# Designing a nanobody against a PepSY domain-containing protein

The target is a PepSY domain-containing protein from Rhodospirillales, and the sequence used may be just one domain of it.

Target sequence: MHRRLLLAGLMLALPARAQPLLPLPEAVRRVEARYLGRMIEAEVVPGRYHEMTPVVYELRWLTPRGDVLRIRVSAVDGALLDVNGQGMLEARRP

The binder is a nanobody (VHH) of 114 residues, numbered sequentially along the chain rather than by an antibody scheme.

Starting design: QVQLVESGGGLVQVGGSLRLSCVVSGSRIGLYSVGWYRQAPGKRREMVADILASGNTEYAGSVKGRFTISRDNAKKTSYLQMNNVKPEDTGVYYCRLDPYDEYWGQGTQVTVSS

Modelled complex:
């Protein structure tokens, strides 16, 4: 691997919109405002086409009743993209 | 700057129907996730319905089966179809645009008469 290609590759590997991601704790606080429970797992994944964001936090969310929800939050602006799982309605804050 | 305008409120008889609209202007993107909330006099604001970017919807138990939330991203508009309304549905209805939590509409009054 040539030094020139590595430097160019590193620069090209960064997205054209390389901006700071929303910190995960802030994404979690946004979910907590909507749902009872706590995060038990988080993963950084690519966004889906319809989500109109390049990066997503995919969370596993443990509800007080013991259900595990899958929640998708934009890592760019904190938009709540999707919530799936048994017990999602029961965990929803009024 | 983002602006939200609710409309379609008014007087409706018990058992009747009403369609509320929330038009968003100034957003550089379409509607992500939209929530509808309501507040009756002397009560706390409560969630009524959400539609998420995925298209998934959630409803408060008190309105499930009677209300339907939808959106038209081309028109930057969310709709709340209220069917079989009850006196308990009386209140001011607001929309909320996620993630722009600071942008609330002015609200539209719904009054259910017997």

The site centres on a target strand, Leu81 to Asn84, and the loop before it, Asp77 to Leu80. Around these lie helical residues Arg30, Arg34, Met88 and Leu89, and loop residues Tyr35 and Arg92.

All structures and effects on binding here are computed, so treat them as plausible estimates, not measurements. Each trial mutates the baseline, the best design so far. Mutated positions always belong to the nanobody.

## CDR2 and the target strand

Trial 1. What does Ser33Val + Leu52Phe + Ala53Pro + Tyr100Pro do, across all three CDRs?

Result: The design is predicted to bind far better and becomes the baseline. Phe52 keeps leucine's contacts with target Leu80, Asp82 and Val83 and also reaches Met88. Val33 trades a hydrogen bond to the target's Leu80 backbone for packing against Leu80 and Arg34. Pro53 cannot donate alanine's backbone hydrogen bond to target Leu81, but rests against both leucines. Pro100 grazes the target, where tyrosine made no steady contact.

The pose shifts, bringing binder Glu58 to target Leu89 and costing binder Asn56 its bond to Asp82. Fuller hydrophobic packing plausibly helps, though this trial cannot credit any one mutation.

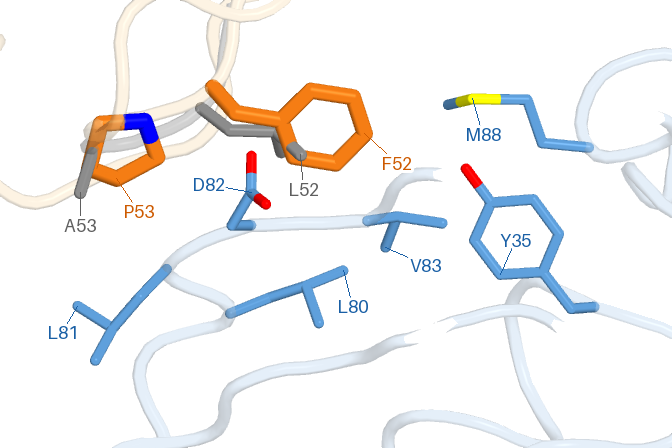
Leu52Phe and Ala53Pro beside target Leu80 to Val83 and Met88, with old side chains gray, new ones orange and target residues blue. These views use one predicted model apiece and draw its polar contacts as dashes; a bond that most other predictions lack is treated as absent in the text.

Trial 2. What happens with Phe52Leu alone, in CDR2?

Result: Predicted affinity is much lower, so Phe52 stays. Leucine still touches target Asp82 and Val83 but loses Leu80 and Met88, and binder Glu58 stops packing against Leu89. Both side chains are hydrophobic, so the ring's size and flat shape probably matter for spanning this patch.

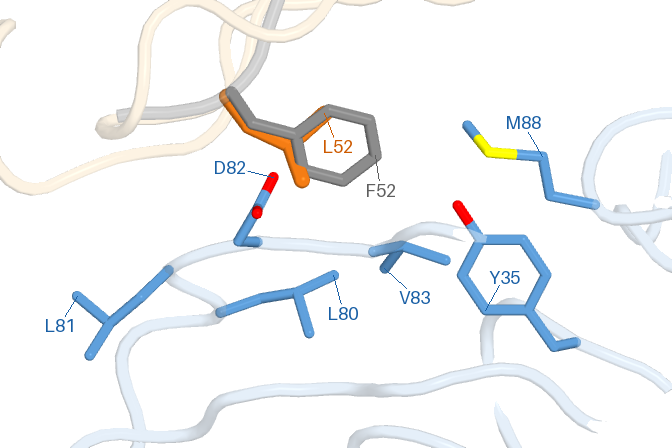
Phe52Leu with target Tyr35, Leu80 to Val83 and Met88.

Trial 3. How does Phe52Tyr + Pro53Ser + Ser54Glu in CDR2, together with Arg96Asp in CDR3, fare?

Result: This is a large predicted loss, and the baseline stands. No reliable pose emerges, so only the old contacts offer clues. Binder Ser54 pairs its backbone with target Leu81 and hydrogen bonds to Asp82, which could repel a glutamate. Arg96 lies near target Arg34 and Arg92, but any benefit from reversing its charge is hidden in this combination.

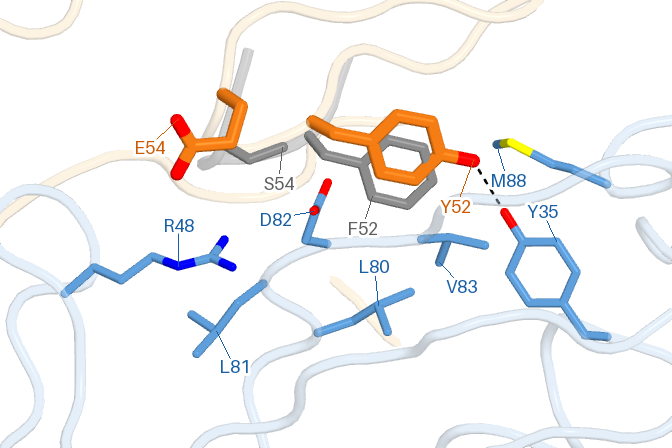
Phe52Tyr and Ser54Glu with target Tyr35, Arg48, Leu80 to Val83 and Met88.

Trial 4. What about Asp50Phe + Phe52Ser + Glu58Tyr in CDR2, with Pro99Leu in CDR3?

Result: The variant is predicted to bind much worse and is dropped. Its placement is uncertain. In the baseline, Asp50 forms salt bridges with target Arg34 and Arg92, Glu58 hydrogen bonds to Tyr35 and the Leu89 backbone, and Pro99 lies against Leu80. Removing acids that face a basic surface, along with the ring at 52, may each contribute.

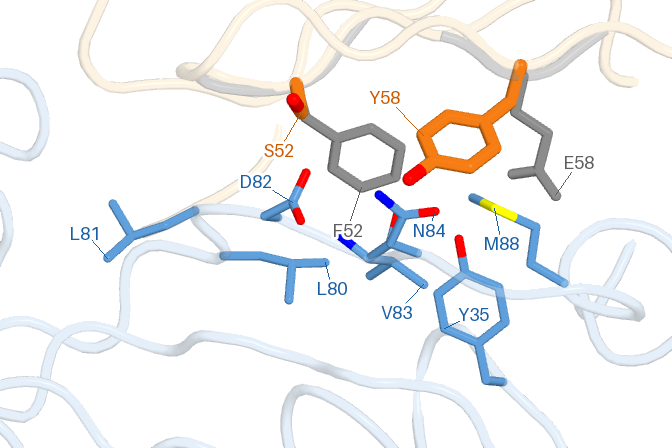
Glu58Tyr and Phe52Ser, laid onto the baseline pose, with target Tyr35, Leu80 to Asn84 and Met88.

## The surface around target Leu80

Trial 5. What comes of Arg28Ile + Val33Ser + Phe52Tyr + Pro100Tyr, spread over the three CDRs?

Result: Predicted affinity is about the same, and the baseline is kept. Tyr52 packs along target Leu80 to Val83, missing Met88 but hydrogen bonding to Arg34 and Tyr35. Ser33 replaces valine's packing with a hydrogen bond to Arg34. Ile28 and Tyr100 give up only faint contacts, while the binder's prolines 53 and 99 lose touch with Leu80. New polar bonds may offset lost packing, and a second aromatic residue appears workable at 52, at least in this combination.

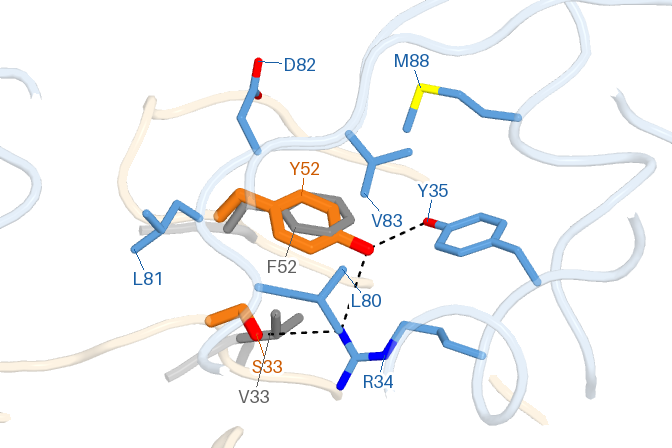
Phe52Tyr and Val33Ser with target Arg34, Tyr35, Leu80 to Val83 and Met88.

Trial 6. What is the effect of Phe52Asp by itself?

Result: Predicted affinity falls sharply, and the mutation is discarded. The model finds no dependable pose. A short, charged side chain presumably cannot cover target Leu80, Val83 and Met88 as the ring does, and it would put a negative charge beside Asp82.

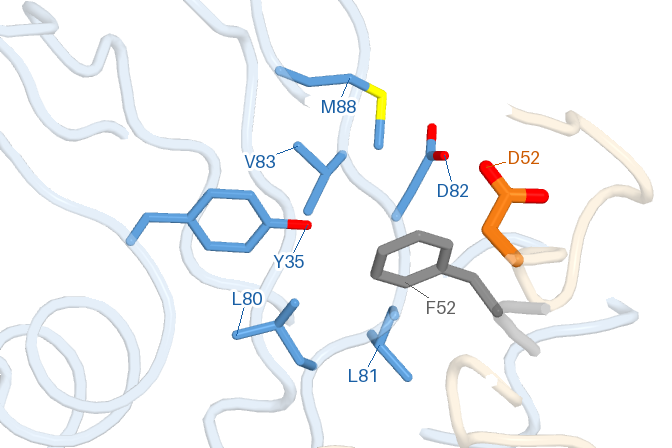
Phe52Asp with target Tyr35, Leu80 to Val83 and Met88.

Trial 7. How does the nanobody respond to Val33Leu + Asp50Thr + Phe52Gly + Arg96Ser?

Result: It is predicted to bind far worse, so nothing carries forward. With no trustworthy pose, the causes are inferred. Glycine removes the side chain at 52 entirely, and threonine cannot replace Asp50's salt bridges. The effects of a bulkier residue at 33, against target Arg34 and Leu80, and of removing Arg96's charge cannot be separated out.

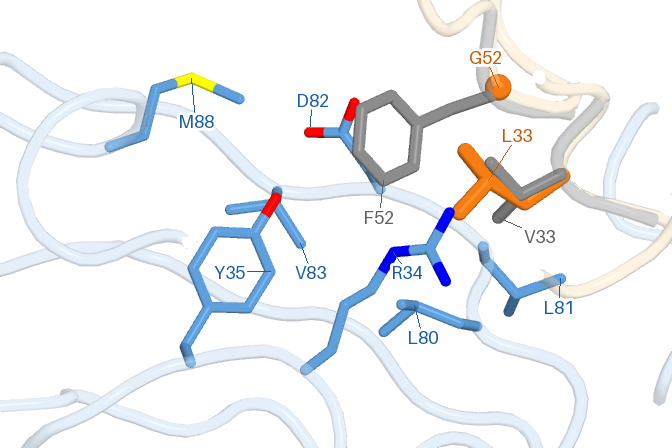
Phe52Gly and Val33Leu, laid onto the baseline pose, with target Arg34, Tyr35, Leu80 to Val83 and Met88.

Trial 8. Where does Val33Leu + Phe52Asn + Glu58Ser + Pro99Asn lead?

Result: It brings a large predicted loss and leaves the baseline unchanged. The complex is not modelled with confidence. Polar asparagines replace two residues that pack against target Leu80, and serine is probably too short to reproduce Glu58's contacts with Tyr35, Met88 and Leu89.

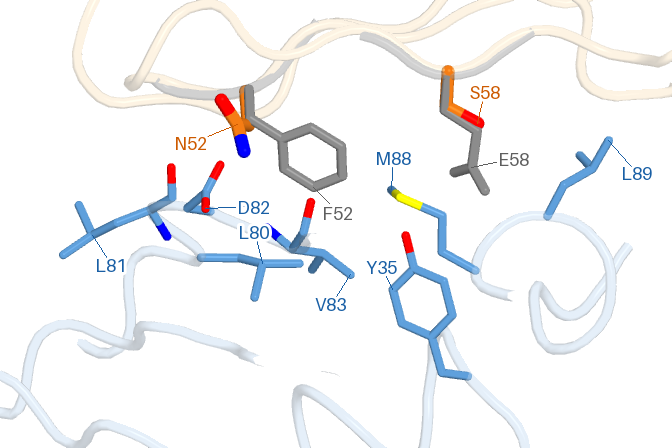
Phe52Asn and Glu58Ser, laid onto the baseline pose, with target Tyr35, Leu80 to Val83, Met88 and Leu89.

## The flanks of the site

Trial 9. What does Leu31Gly do in CDR1?

Result: The variant is predicted to bind about as well, and Leu31 is retained. Leucine only brushes target Ala79, while glycine lightly touches His50 to Met52 and Ala79 to Leu81. Binder Arg28, Tyr32 and Met47 gain packing, but Val33 and Pro53 lose some, and Ser54 loses its backbone bond to target Leu81. These changes seem to cancel.

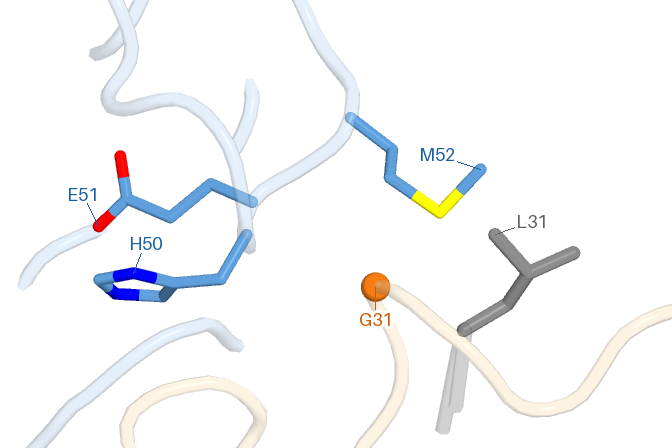
Leu31Gly with target His50, Glu51 and Met52.

Trial 10. How does Asp50Gln + Pro53Ile + Ser54Gly + Tyr59Asn, all in CDR2, compare?

Result: Predicted affinity is far lower, and the variant is set aside. Its pose is unresolved, although Phe52 is still present. Gln50 lacks the charge that pairs with the target's arginines, Gly54 lacks the hydroxyl for Asp82, and replacing Pro53 may loosen the loop. Tyr59 only skims target Leu89, making it a less likely cause.

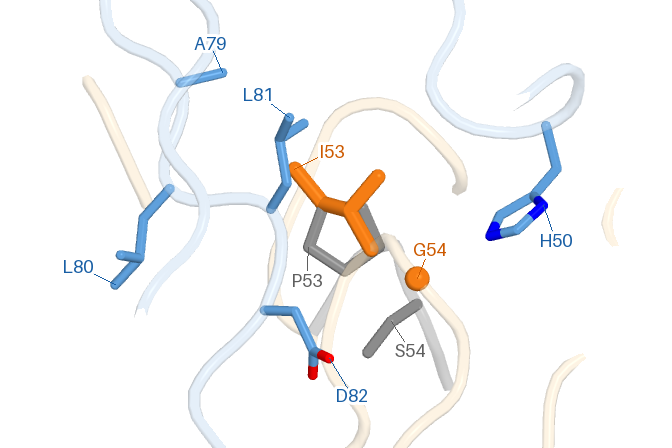
Pro53Ile and Ser54Gly with target His50 and Ala79 to Asp82.

Trial 11. What follows from Arg28Phe + Asp50Gly + Ser54Gly + Asp98His?

Result: The design is predicted to bind much worse and is not kept. It settles into no convincing pose. Asp50 and, in CDR3, Asp98 both form salt bridges with target Arg34, so this arginine loses its acidic partners. The new glycines may also make CDR2 too flexible. Arg28 has only a marginal contact to lose, with target Met52.

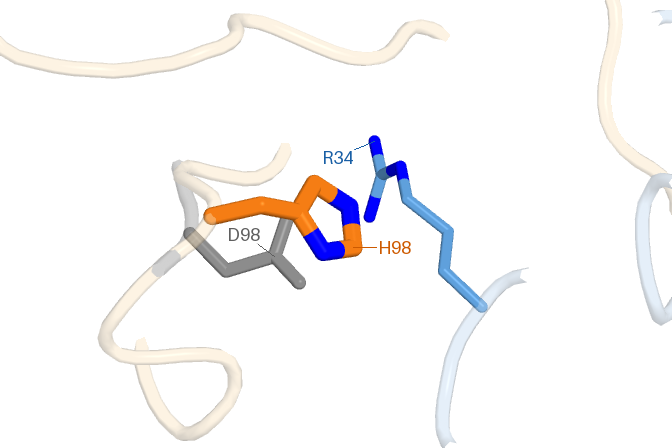
Asp98His, laid onto the baseline pose, with target Arg34.

Trial 12. What does Pro99Phe change in CDR3?

Result: Predicted affinity is essentially level, and Pro99 remains. Proline packs against target Leu80, whereas phenylalanine lies against Arg30 and Ala79. Swapping one patch for another appears to be an even trade.

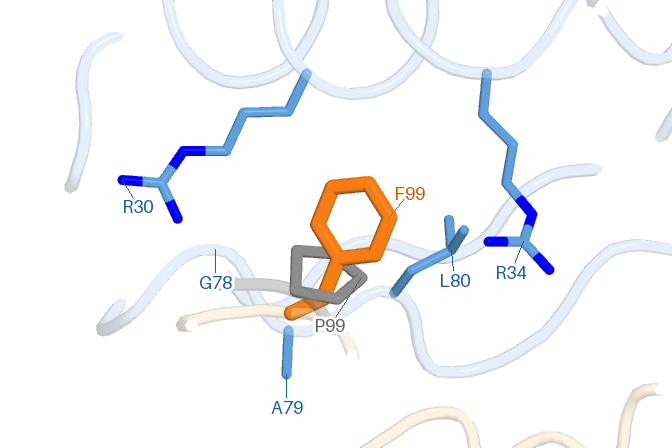
Pro99Phe with target Arg30, Arg34 and Gly78 to Leu80.

## Across the binding loops

Trial 13. What happens with Leu31Val + Phe52Val + Asn56Asp + Asp98Tyr?

Result: The predicted loss is large, and the baseline holds. No clear pose is found. Valine at 52 is smaller even than the leucine of trial 2, and Tyr98 cannot form a salt bridge with target Arg34. Asp56 also lacks the amide donor that Asn56 offers the target's Val83 backbone. Position 31 seems less suspect, given trial 9.

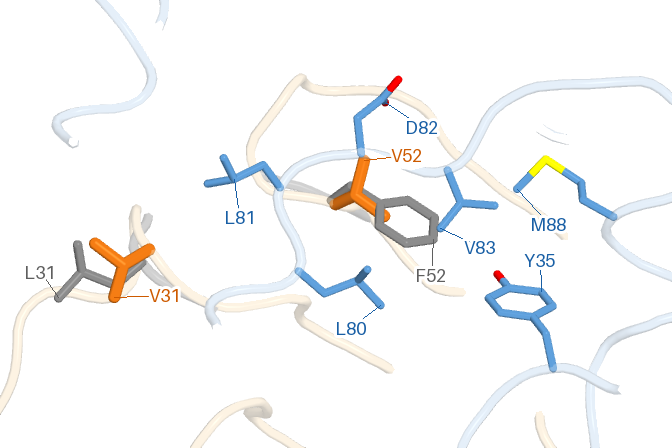
Phe52Val and Leu31Val, laid onto the baseline pose, with target Tyr35, Leu80 to Val83 and Met88.

Trial 14. How does Phe52Tyr + Pro53Ser + Ser54Glu + Glu58Asn fare in CDR2?

Result: Predicted affinity drops steeply, so the variant is dropped. Its pose is as uncertain as in trial 3, which shares the mutations at 52 to 54. Since Tyr52 is tolerated in trial 5, suspicion falls on losing Pro53 or placing glutamate near target Asp82, though neither is tested alone. Shortening Glu58 may add to the cost.

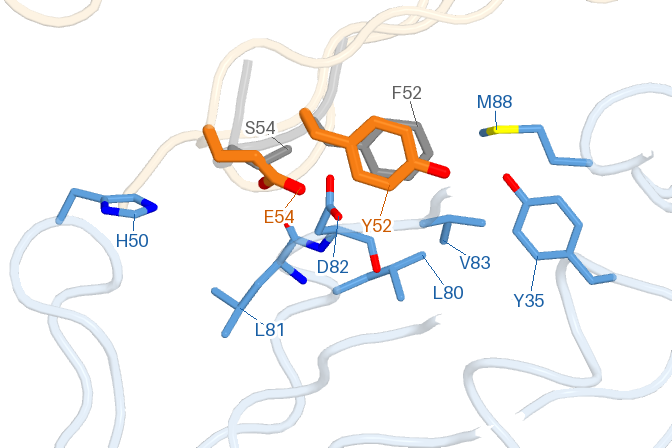
Phe52Tyr and Ser54Glu, laid onto the baseline pose, with target Tyr35, His50, Leu80 to Val83 and Met88.

Trial 15. What does Ile29Phe do in CDR1?

Result: The variant is predicted to bind better and becomes the baseline. Neither side chain touches the target steadily, so the contacts do not explain the gain. An effect on the shape of CDR1 is possible, but speculative.

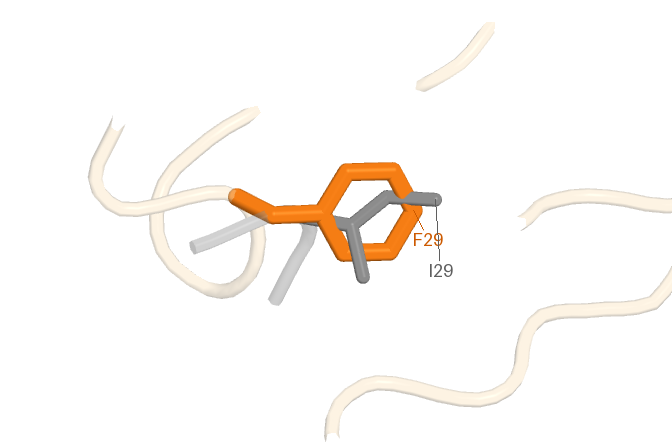
Ile29Phe, with no target residue close enough to be drawn.

Trial 16. What is the effect of Asp98Asn in CDR3?

Result: The nanobody is predicted to bind far worse, so Asp98 stays. Asparagine is nearly the same size and still hydrogen bonds to target Arg34, but the salt bridge is gone. This suggests that the negative charge itself matters, which also fits the variants carrying His98 and Tyr98.

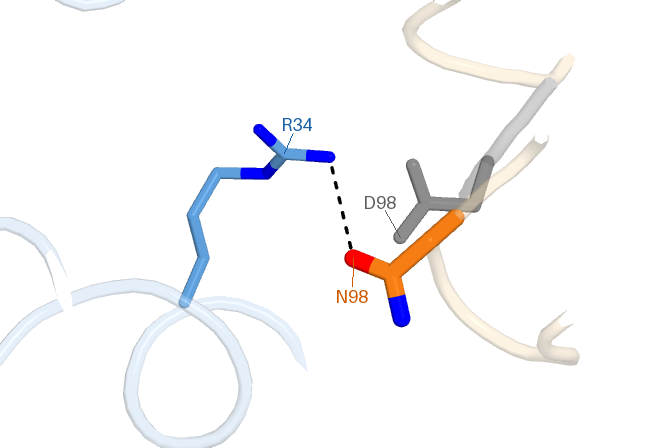
Asp98Asn with target Arg34.

## The whole interface

The best design is that of trial 15, carrying Ile29Phe + Ser33Val + Leu52Phe + Ala53Pro + Tyr100Pro. It is predicted to bind far better than the starting design, with a confidently modelled interface.

Final design: QVQLVESGGGLVQVGGSLRLSCVVSGSRFGLYVVGWYRQAPGKRREMVADIFPSGNTEYAGSVKGRFTISRDNAKKTSYLQMNNVKPEDTGVYYCRLDPPDEYWGQGTQVTVSS

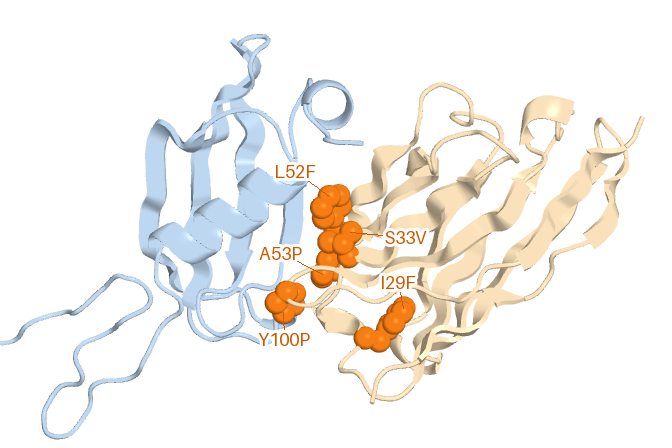
The final complex, with the target pale blue, the binder pale orange and side chains that differ from the start as orange spheres.

## What this target wants

The predictions favor an aromatic ring at binder position 52, spanning target Leu80, Asp82, Val83 and Met88, and a negative charge at 98, facing Arg34. Single mutations support both points. They also favor Phe29, for reasons the contacts leave open.

Support for the other positions comes from modelled contacts and combined mutations. Acidic Asp50 meets target Arg34 and Arg92, while the longer Glu58 reaches Tyr35, Leu89 and Arg92. Compact, nonpolar Val33 and Pro53 cover Leu80, and small, polar Ser54 and Asn56 hydrogen bond along the target strand. Binder positions 31 and 99 appear to allow some variation.

The predictions argue against smaller, nonaromatic side chains at 52 and against neutralizing Asp98. Less certainly, they also discourage removing the charge at 50 or placing an acid at 54, next to target Asp82.